Nanobody variants against a GntR family transcriptional regulator

The site posed a problem of mixed chemistry: a largely helical surface where acidic, basic and small polar side chains lay among aliphatic and aromatic ones. Any partner covering it had to bury the greasy groups while leaving the polar ones satisfied. The target was a GntR family transcriptional regulator from Enterobacteriaceae, possibly a single domain of it, and the binder was a nanobody.

Target sequence: MEQILTKRRYFDIGLQIEELLYSGVFKAGERLPAERELSERFQTSRTTIREAIIMLELKGVVEVKQGAGTYFIDSLEKNQSKSALALLRHWPL

Starting nanobody: EVQLVESGGGLVQAGGSLRLSCVASGIDLFRHANAWYRQPPGNERDWVATILGNMRFYADSVKGRFTVSRDNAKNTLYLQMNSLEPEDTATYYCWDIKNKIWGQGTLVTVSS

Modelled complex:
Amino acid sequence: MEQILTKRRYFDIGLQIEELLYSGVFKAGERLPAERELSERFQTSRTTIREAIIMLELKGVVEVKQGAGTYFIDSLEKNQSKSALALLRHWPL
Amino acid sequence: EVQLVESGGGLVQAGGSLRLSCVASGIDLFRHANAWYRQPPGNERDWVATILGNMRFYADSVKGRFTVSRDNAKNTLYLQMNSLEPEDTATYYCWDIKNKIWGQGTLVTVSS
């Protein structure tokens, strides 16, 4: 019962991070702020941030490189990369 | 159903200020990232600023001069532009990432 009534914080935070990434703030391939900084900015635990990042990695939005940090994936390289920065025409209908 | 309408553009002398507004209807701006973009005449659309919750992000070219904000009760996104320069001349658009919706734009012309 608890799971049906409880909304996962990491899921909401993950969606918000994804929106931020695609808003134009970061270029494809750019490194995200560290977990500690993200937890402070989102006013949540580092564990919640870590879970959100795992979700985004599973979705192919970011890549975690051990010892180097988390990177915004240019999964839209030739198809739809830079869509927010380039033009409306590159944005999916 | 879903609309974003920008306003507040106009002609201003260099060094001047303008405040742009983007009123949303059919969607709730609360809890989502919203952005300002601009398109200088004959050029591509450039990212200007993003707001998400209490976080605000700016392109290097506007840092210290522009401030993005949001009034959730009025469902309105704002861009305060100070110390305007001729290169700020552009059509300014608000953009809602979640719904992938652009406004129609408001023209800002900065004369020297």

Residues were numbered sequentially along each chain, without an antibody numbering scheme. All structures and binding outcomes here were computed, and none was measured. Each variant was built on and compared with the reference, meaning the best design up to that point, initially the starting nanobody.

A33F replaced the binder's Ala33 in CDR1, which lay against target Glu19 and hydrogen-bonded to it through the backbone. Predicted binding was far weaker. No reliable binding geometry emerged, probably because a phenyl ring could not fit where the backbone came so close to the target.

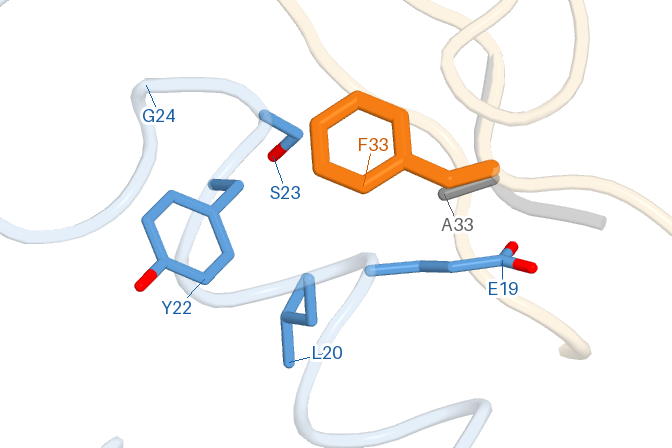
A33F laid onto the earlier design's pose near target Glu19 and Ser23, with the old side chain gray, the new one orange and target residues blue. Dashes in these pictures mark polar contacts in a single prediction; the text goes by what most predictions agree on, which may be fewer bonds.

F57R exchanged the CDR2 ring that covered target Leu20 and Val25 for a charged side chain. The modelled interface deteriorated sharply. The nanobody could no longer be placed with confidence, and guanidinium was presumably a poor partner for this aliphatic patch.

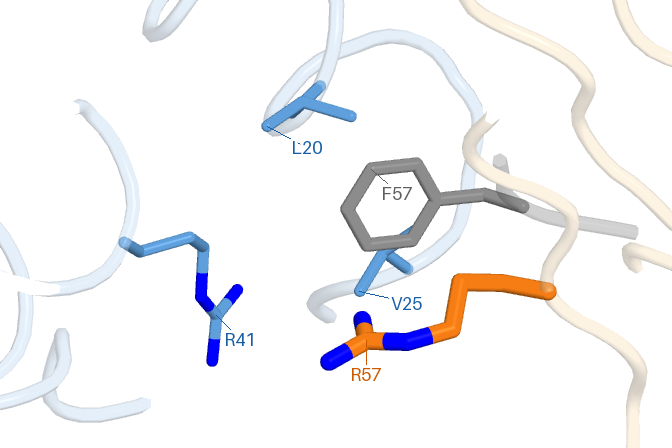
F57R with target Leu20, Val25 and Arg41.

A33G + M55S + I97V shortened a side chain in each CDR. Binder Ala33 had touched target Glu19, Met55 had rested on target Arg41 and Phe42, and Ile97 on target Glu19 and Ser23. The variant underperformed in silico. In an altered pose, Gly33 kept only the backbone hydrogen bond, Ser55 had no lasting contact, and Val97 met target Tyr22 and Ser23. Binder Leu52 traded target Phe42 for Glu19, and binder Trp95 gained a hydrogen bond to the target's Tyr22 backbone. Uncovering Phe42 may have been costly, though no edit was isolated.

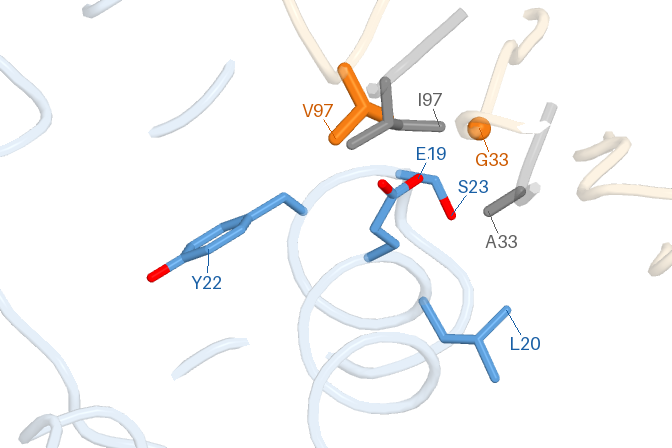
I97V and A33G with target Glu19, Leu20, Tyr22 and Ser23.

In R31K + H32F + T50K, the outgoing CDR1 residues were Arg31, which grazed target Gln16, and His32, which hydrogen-bonded to target Glu19. Thr50 in CDR2 had hydrogen-bonded to target Ser23 and nestled against Ser23 and Val25. The combination was predicted to be strongly deleterious. It gave no credible complex. A long, charged lysine in the threonine's small space was one plausible cause, and the loss of histidine's hydrogen bond another.

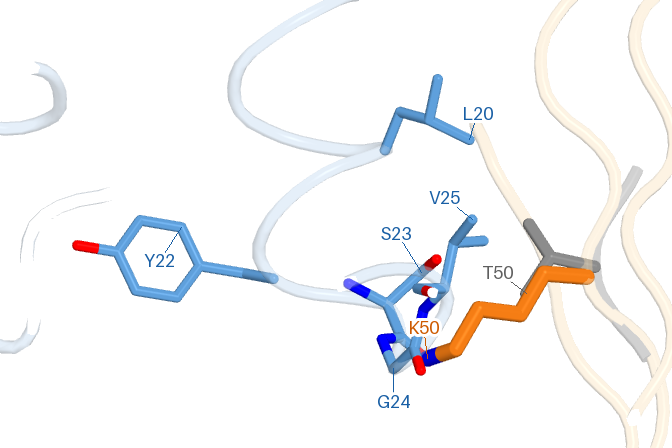
T50K laid onto the earlier design's pose near target Leu20, Ser23 and Val25.

R31L + K98R + K100M altered loosely engaged binder positions. Arg31 only brushed target Gln16, Lys98 in CDR3 hardly reached target Glu19, and Lys100 had no persistent partner. The modelled interface improved, and this variant became the reference. The nanobody settled differently, with the Leu31 backbone hydrogen-bonded to target Gln16. Arg98 lay along target Leu15 and Glu19 and formed a salt bridge with the latter, while Met100 reached target Ala84, Leu85 and Leu88. Arginine's broad charged group and methionine's flexible nonpolar chain both seemed suited to these partners, but their contributions could not be separated.

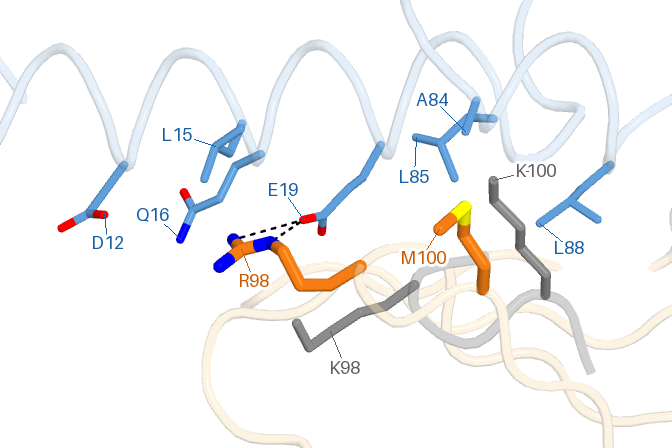
K98R and K100M with target Leu15, Glu19, Ala84, Leu85 and Leu88.

A35H put an imidazole in place of binder Ala35, a CDR1 residue at the edge of contact with target Ser23. The edit was predicted to weaken binding greatly. No dependable pose was found, suggesting that the alanine's light contact had not meant there was room for a ring.

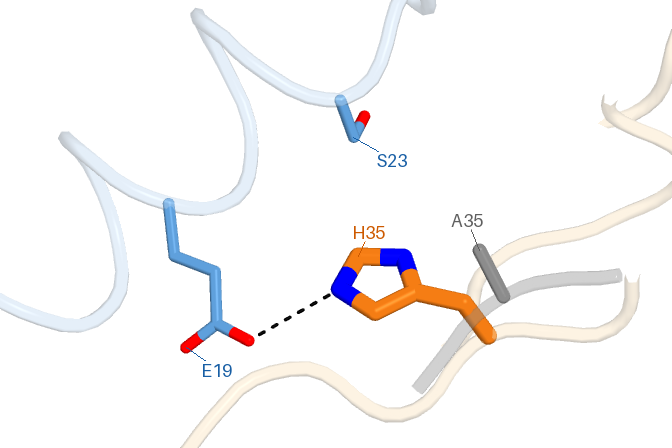
A35H with target Glu19 and Ser23.

H32R + N54S + I97R came next. In the reference, binder His32 only skimmed target Glu19, Asn54 in CDR2 had no regular contact, and Ile97 touched target Glu19, Ser23 and Leu85. Predicted binding was much weaker. The complex was too uncertain to read for contacts. Despite the nearby acid, the added arginines may have crowded the interface.

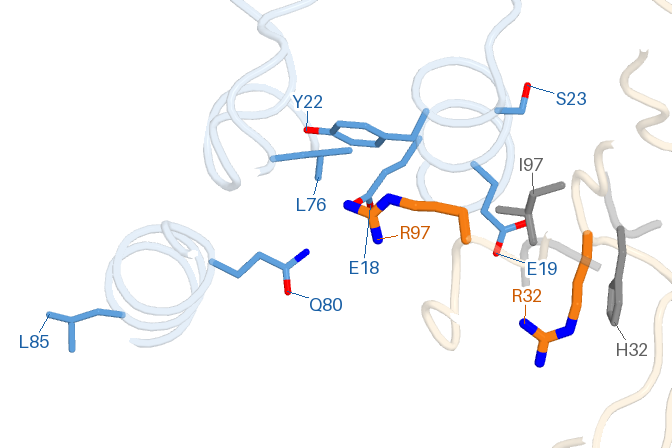
I97R and H32R with target Glu18, Glu19, Tyr22, Ser23 and Leu85.

L31W enlarged the binder residue whose backbone hydrogen-bonded to target Gln16. The edit was predicted to be neutral and was not kept. Trp31 made the same bond, consistent with a position that contributed mainly through its main chain.

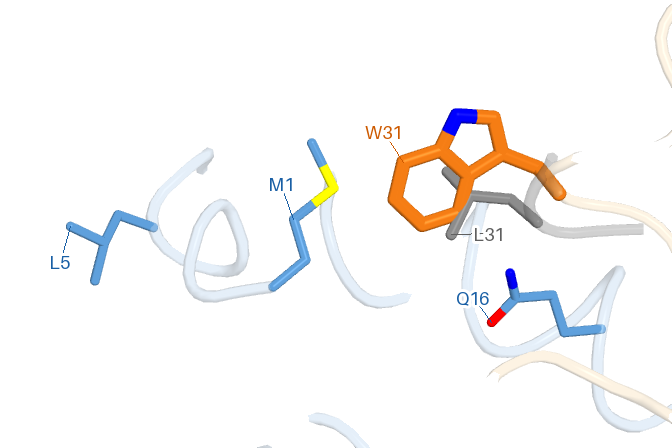
L31W with target Met1, Leu5 and Gln16.

T50S removed the methyl group of binder Thr50, which hydrogen-bonded to target Ser23 and fitted against Ser23 and Val25. The variant underperformed by a wide margin in silico. Ser50 preserved the hydrogen bond but lost the nonpolar contacts. Elsewhere, binder Leu52 picked up target Leu20 and binder Arg98 left target Leu15. The hydroxyl alone was apparently insufficient without the methyl to fill the space beside it.

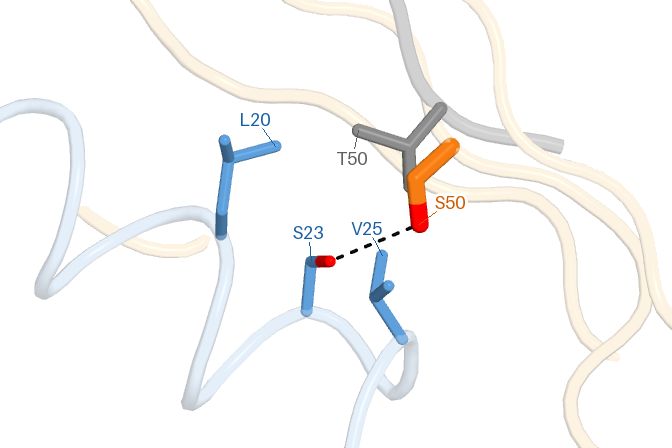
T50S with target Leu20, Ser23 and Val25.

L31I + T50N + R98Y changed binder Leu31, backbone-bonded to target Gln16; Thr50, seated at target Ser23 and Val25; and Arg98, which touched target Leu15 and paired with Glu19. The modelled interface deteriorated severely. No convincing arrangement remained. Tyrosine could not supply the salt bridge and asparagine lacked threonine's methyl, so either might have contributed.

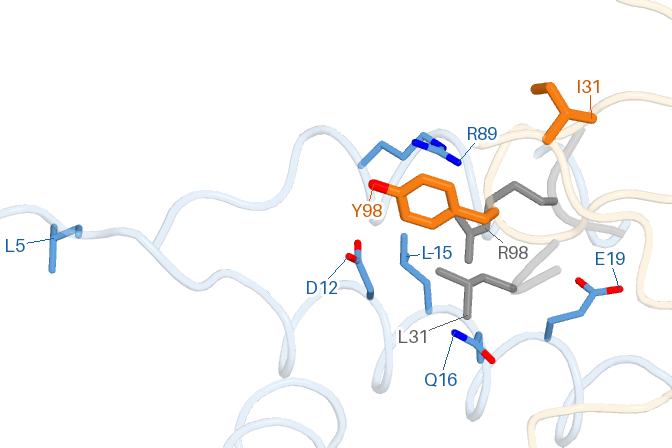
R98Y and L31I with target Leu15, Gln16, Glu19 and Arg89.

I97N placed an amide in CDR3 where Ile97 had contacted target Glu19, Ser23 and Leu85. It was predicted to be highly deleterious. Asn97 hydrogen-bonded to the target's Glu19 backbone and leaned on Tyr22, and the nanobody moved, bringing its Leu52 onto target Leu20. Binder Arg98 lost its contacts with target Leu15 and Glu19, including the salt bridge. The new hydrogen bond seemed to come at the expense of a more valuable interaction.

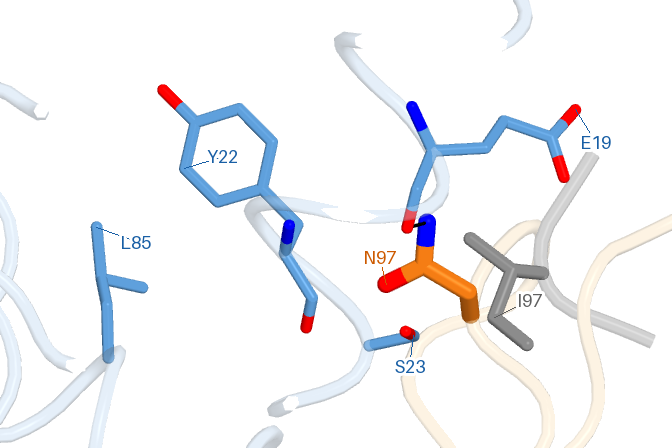
I97N with target Glu19, Tyr22, Ser23 and Leu85.

F57A cut the binder's ring over target Leu20 and Val25 back to a methyl. Predicted binding was far weaker. As with arginine here, no trustworthy pose resulted, which suggested that the patch needed a large hydrophobic cover and that avoiding charge was not enough.

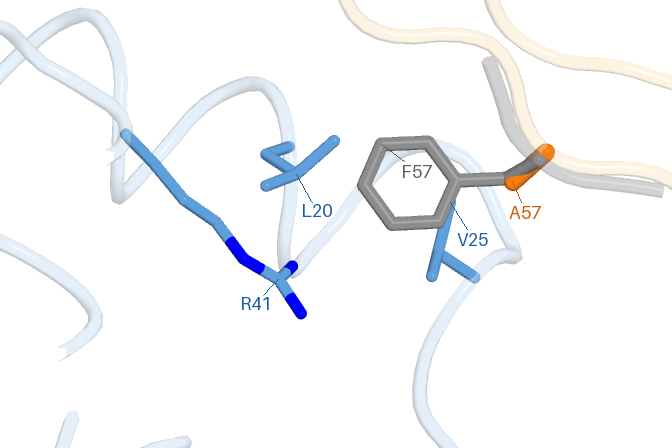
F57A with target Leu20, Val25 and Arg41.

I97G deleted the binder side chain that touched target Glu19, Ser23 and Leu85. The edit was predicted to strengthen binding and was carried into the reference. The nanobody repositioned, with Gly97 only faintly touching target Glu19 and binder Arg98 retaining its salt bridge. Local contacts did not explain the gain. Glycine may have allowed CDR3 a closer fit or a backbone shape less accessible to isoleucine, valine, asparagine or arginine.

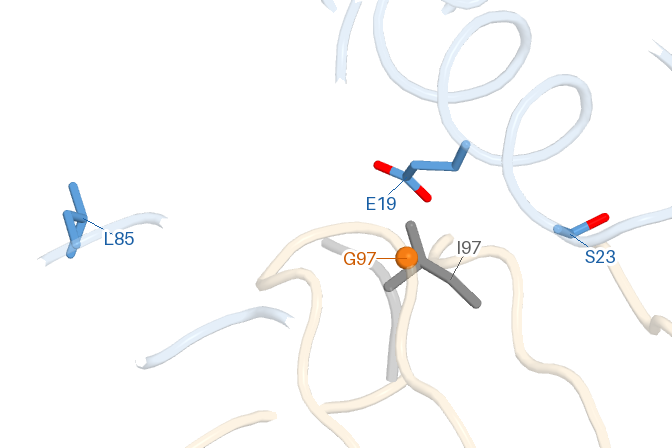
I97G with target Glu19, Ser23 and Leu85.

N34L + G53N + N99S touched each CDR at a peripheral position. Binder Asn34 and Gly53 had no stable target partner, and Asn99 just grazed target Arg89. Predicted binding was essentially unchanged, so the reference stood. Leu34 and Ser99 made no consistent contact, and Asn53 merely brushed target Gln16. The binder's framework residues Arg45 and Trp102 lost touch with target Trp91, hinting that those contacts were dispensable.

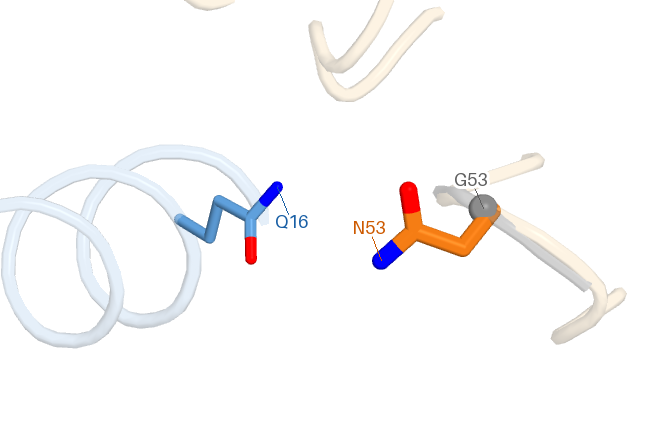
G53N with target Gln16.

N99S alone tested the binder's marginal contact with target Arg89. It was predicted to be neutral, and Asn99 was retained. Ser99 again found no lasting partner, so the amide had probably contributed little.

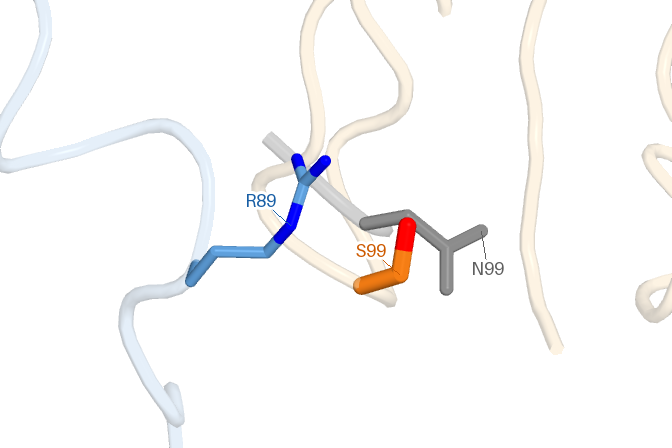
N99S with target Arg89.

T50N by itself replaced binder Thr50, which now hydrogen-bonded to the backbone of target Ser23 as well as its side chain, while still touching Val25. The variant badly underperformed in silico. It yielded no well-defined complex. An amide could offer hydrogen bonds, but presumably not with threonine's compact, branched shape.

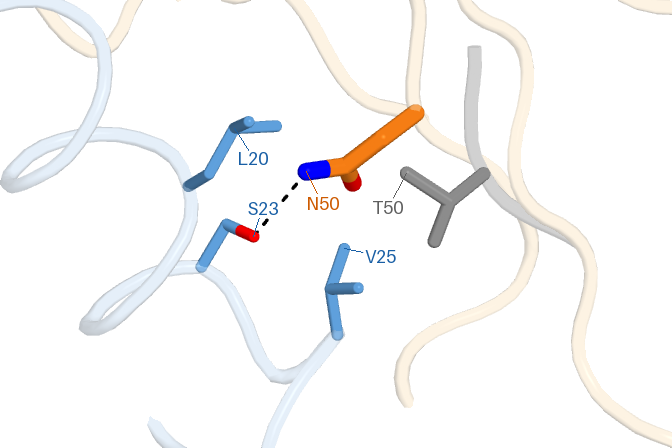
T50N with target Leu20, Ser23 and Val25.

T50Q + L52V + R98H altered binder Thr50 at target Ser23 and Val25, Leu52 against target Gln16 and Phe42, and Arg98 at target Leu15 and Glu19. The set was predicted to weaken binding drastically. No binding mode could be assigned with confidence. Glutamine may have overfilled the threonine's site, valine had less reach than leucine, and a mostly neutral histidine was unlikely to sustain the salt bridge, but the blame could not be divided.

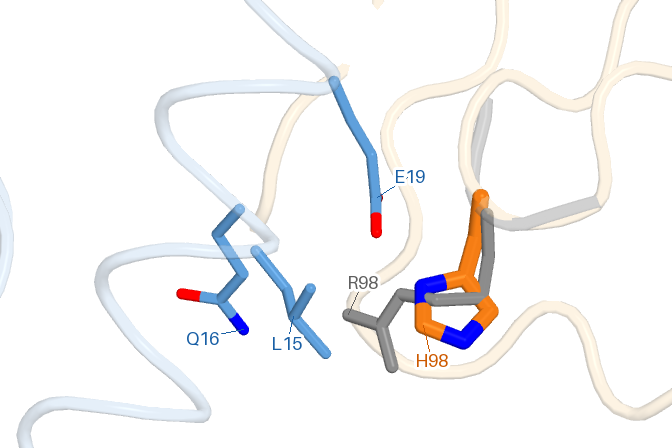
R98H laid onto the earlier design's pose near target Leu15, Gln16 and Glu19.

The best design overall carried R31L + I97G + K98R + K100M. Its predicted binding was far stronger than that of the starting nanobody, although its modelled interface was only moderately confident.

Final nanobody: EVQLVESGGGLVQAGGSLRLSCVASGIDLFLHANAWYRQPPGNERDWVATILGNMRFYADSVKGRFTVSRDNAKNTLYLQMNSLEPEDTATYYCWDGRNMIWGQGTLVTVSS

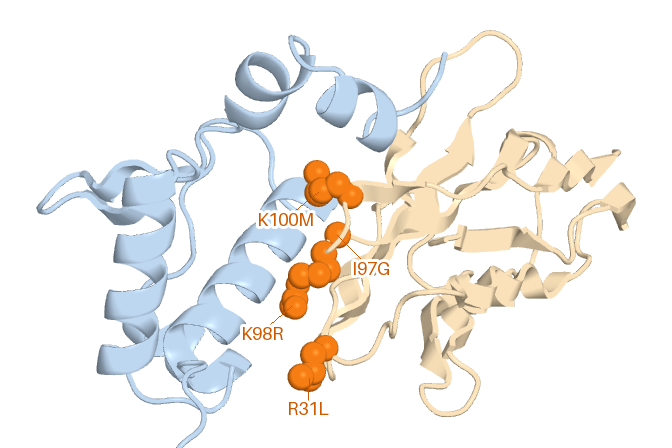
The whole final complex, with the target pale blue, the binder pale orange and side chains that differ from the start as orange spheres.

The predictions favored a close fit around the target's stretch from Leu15 to Val25. The clearest preferences were binder Thr50, offering a hydroxyl to target Ser23 and a methyl near Val25, and binder Phe57, covering target Leu20 and Val25. Binder Tyr37 and Trp47 in the framework hydrogen-bonded to the target's Ser23 backbone, and binder Trp95 lay against target Tyr22 and Ser23, though none of these was varied. Target Glu19 appeared best served by the backbone of a small binder residue at 33 and a salt bridge from binder Arg98, with glycine preferred next door at 97.

Further out, the favored design placed nonpolar side chains, binder Leu52 and Met55, against target Phe42, and binder Met100 ended up against target Arg89. These and Arg98 were changed only alongside other edits, so their individual worth remained less certain. Binder positions 31 and 99 tolerated substitution. The predictions argued against rings at binder positions 33 and 35, a small or charged residue at 57, asparagine at 97, and every replacement tried for Thr50, even serine.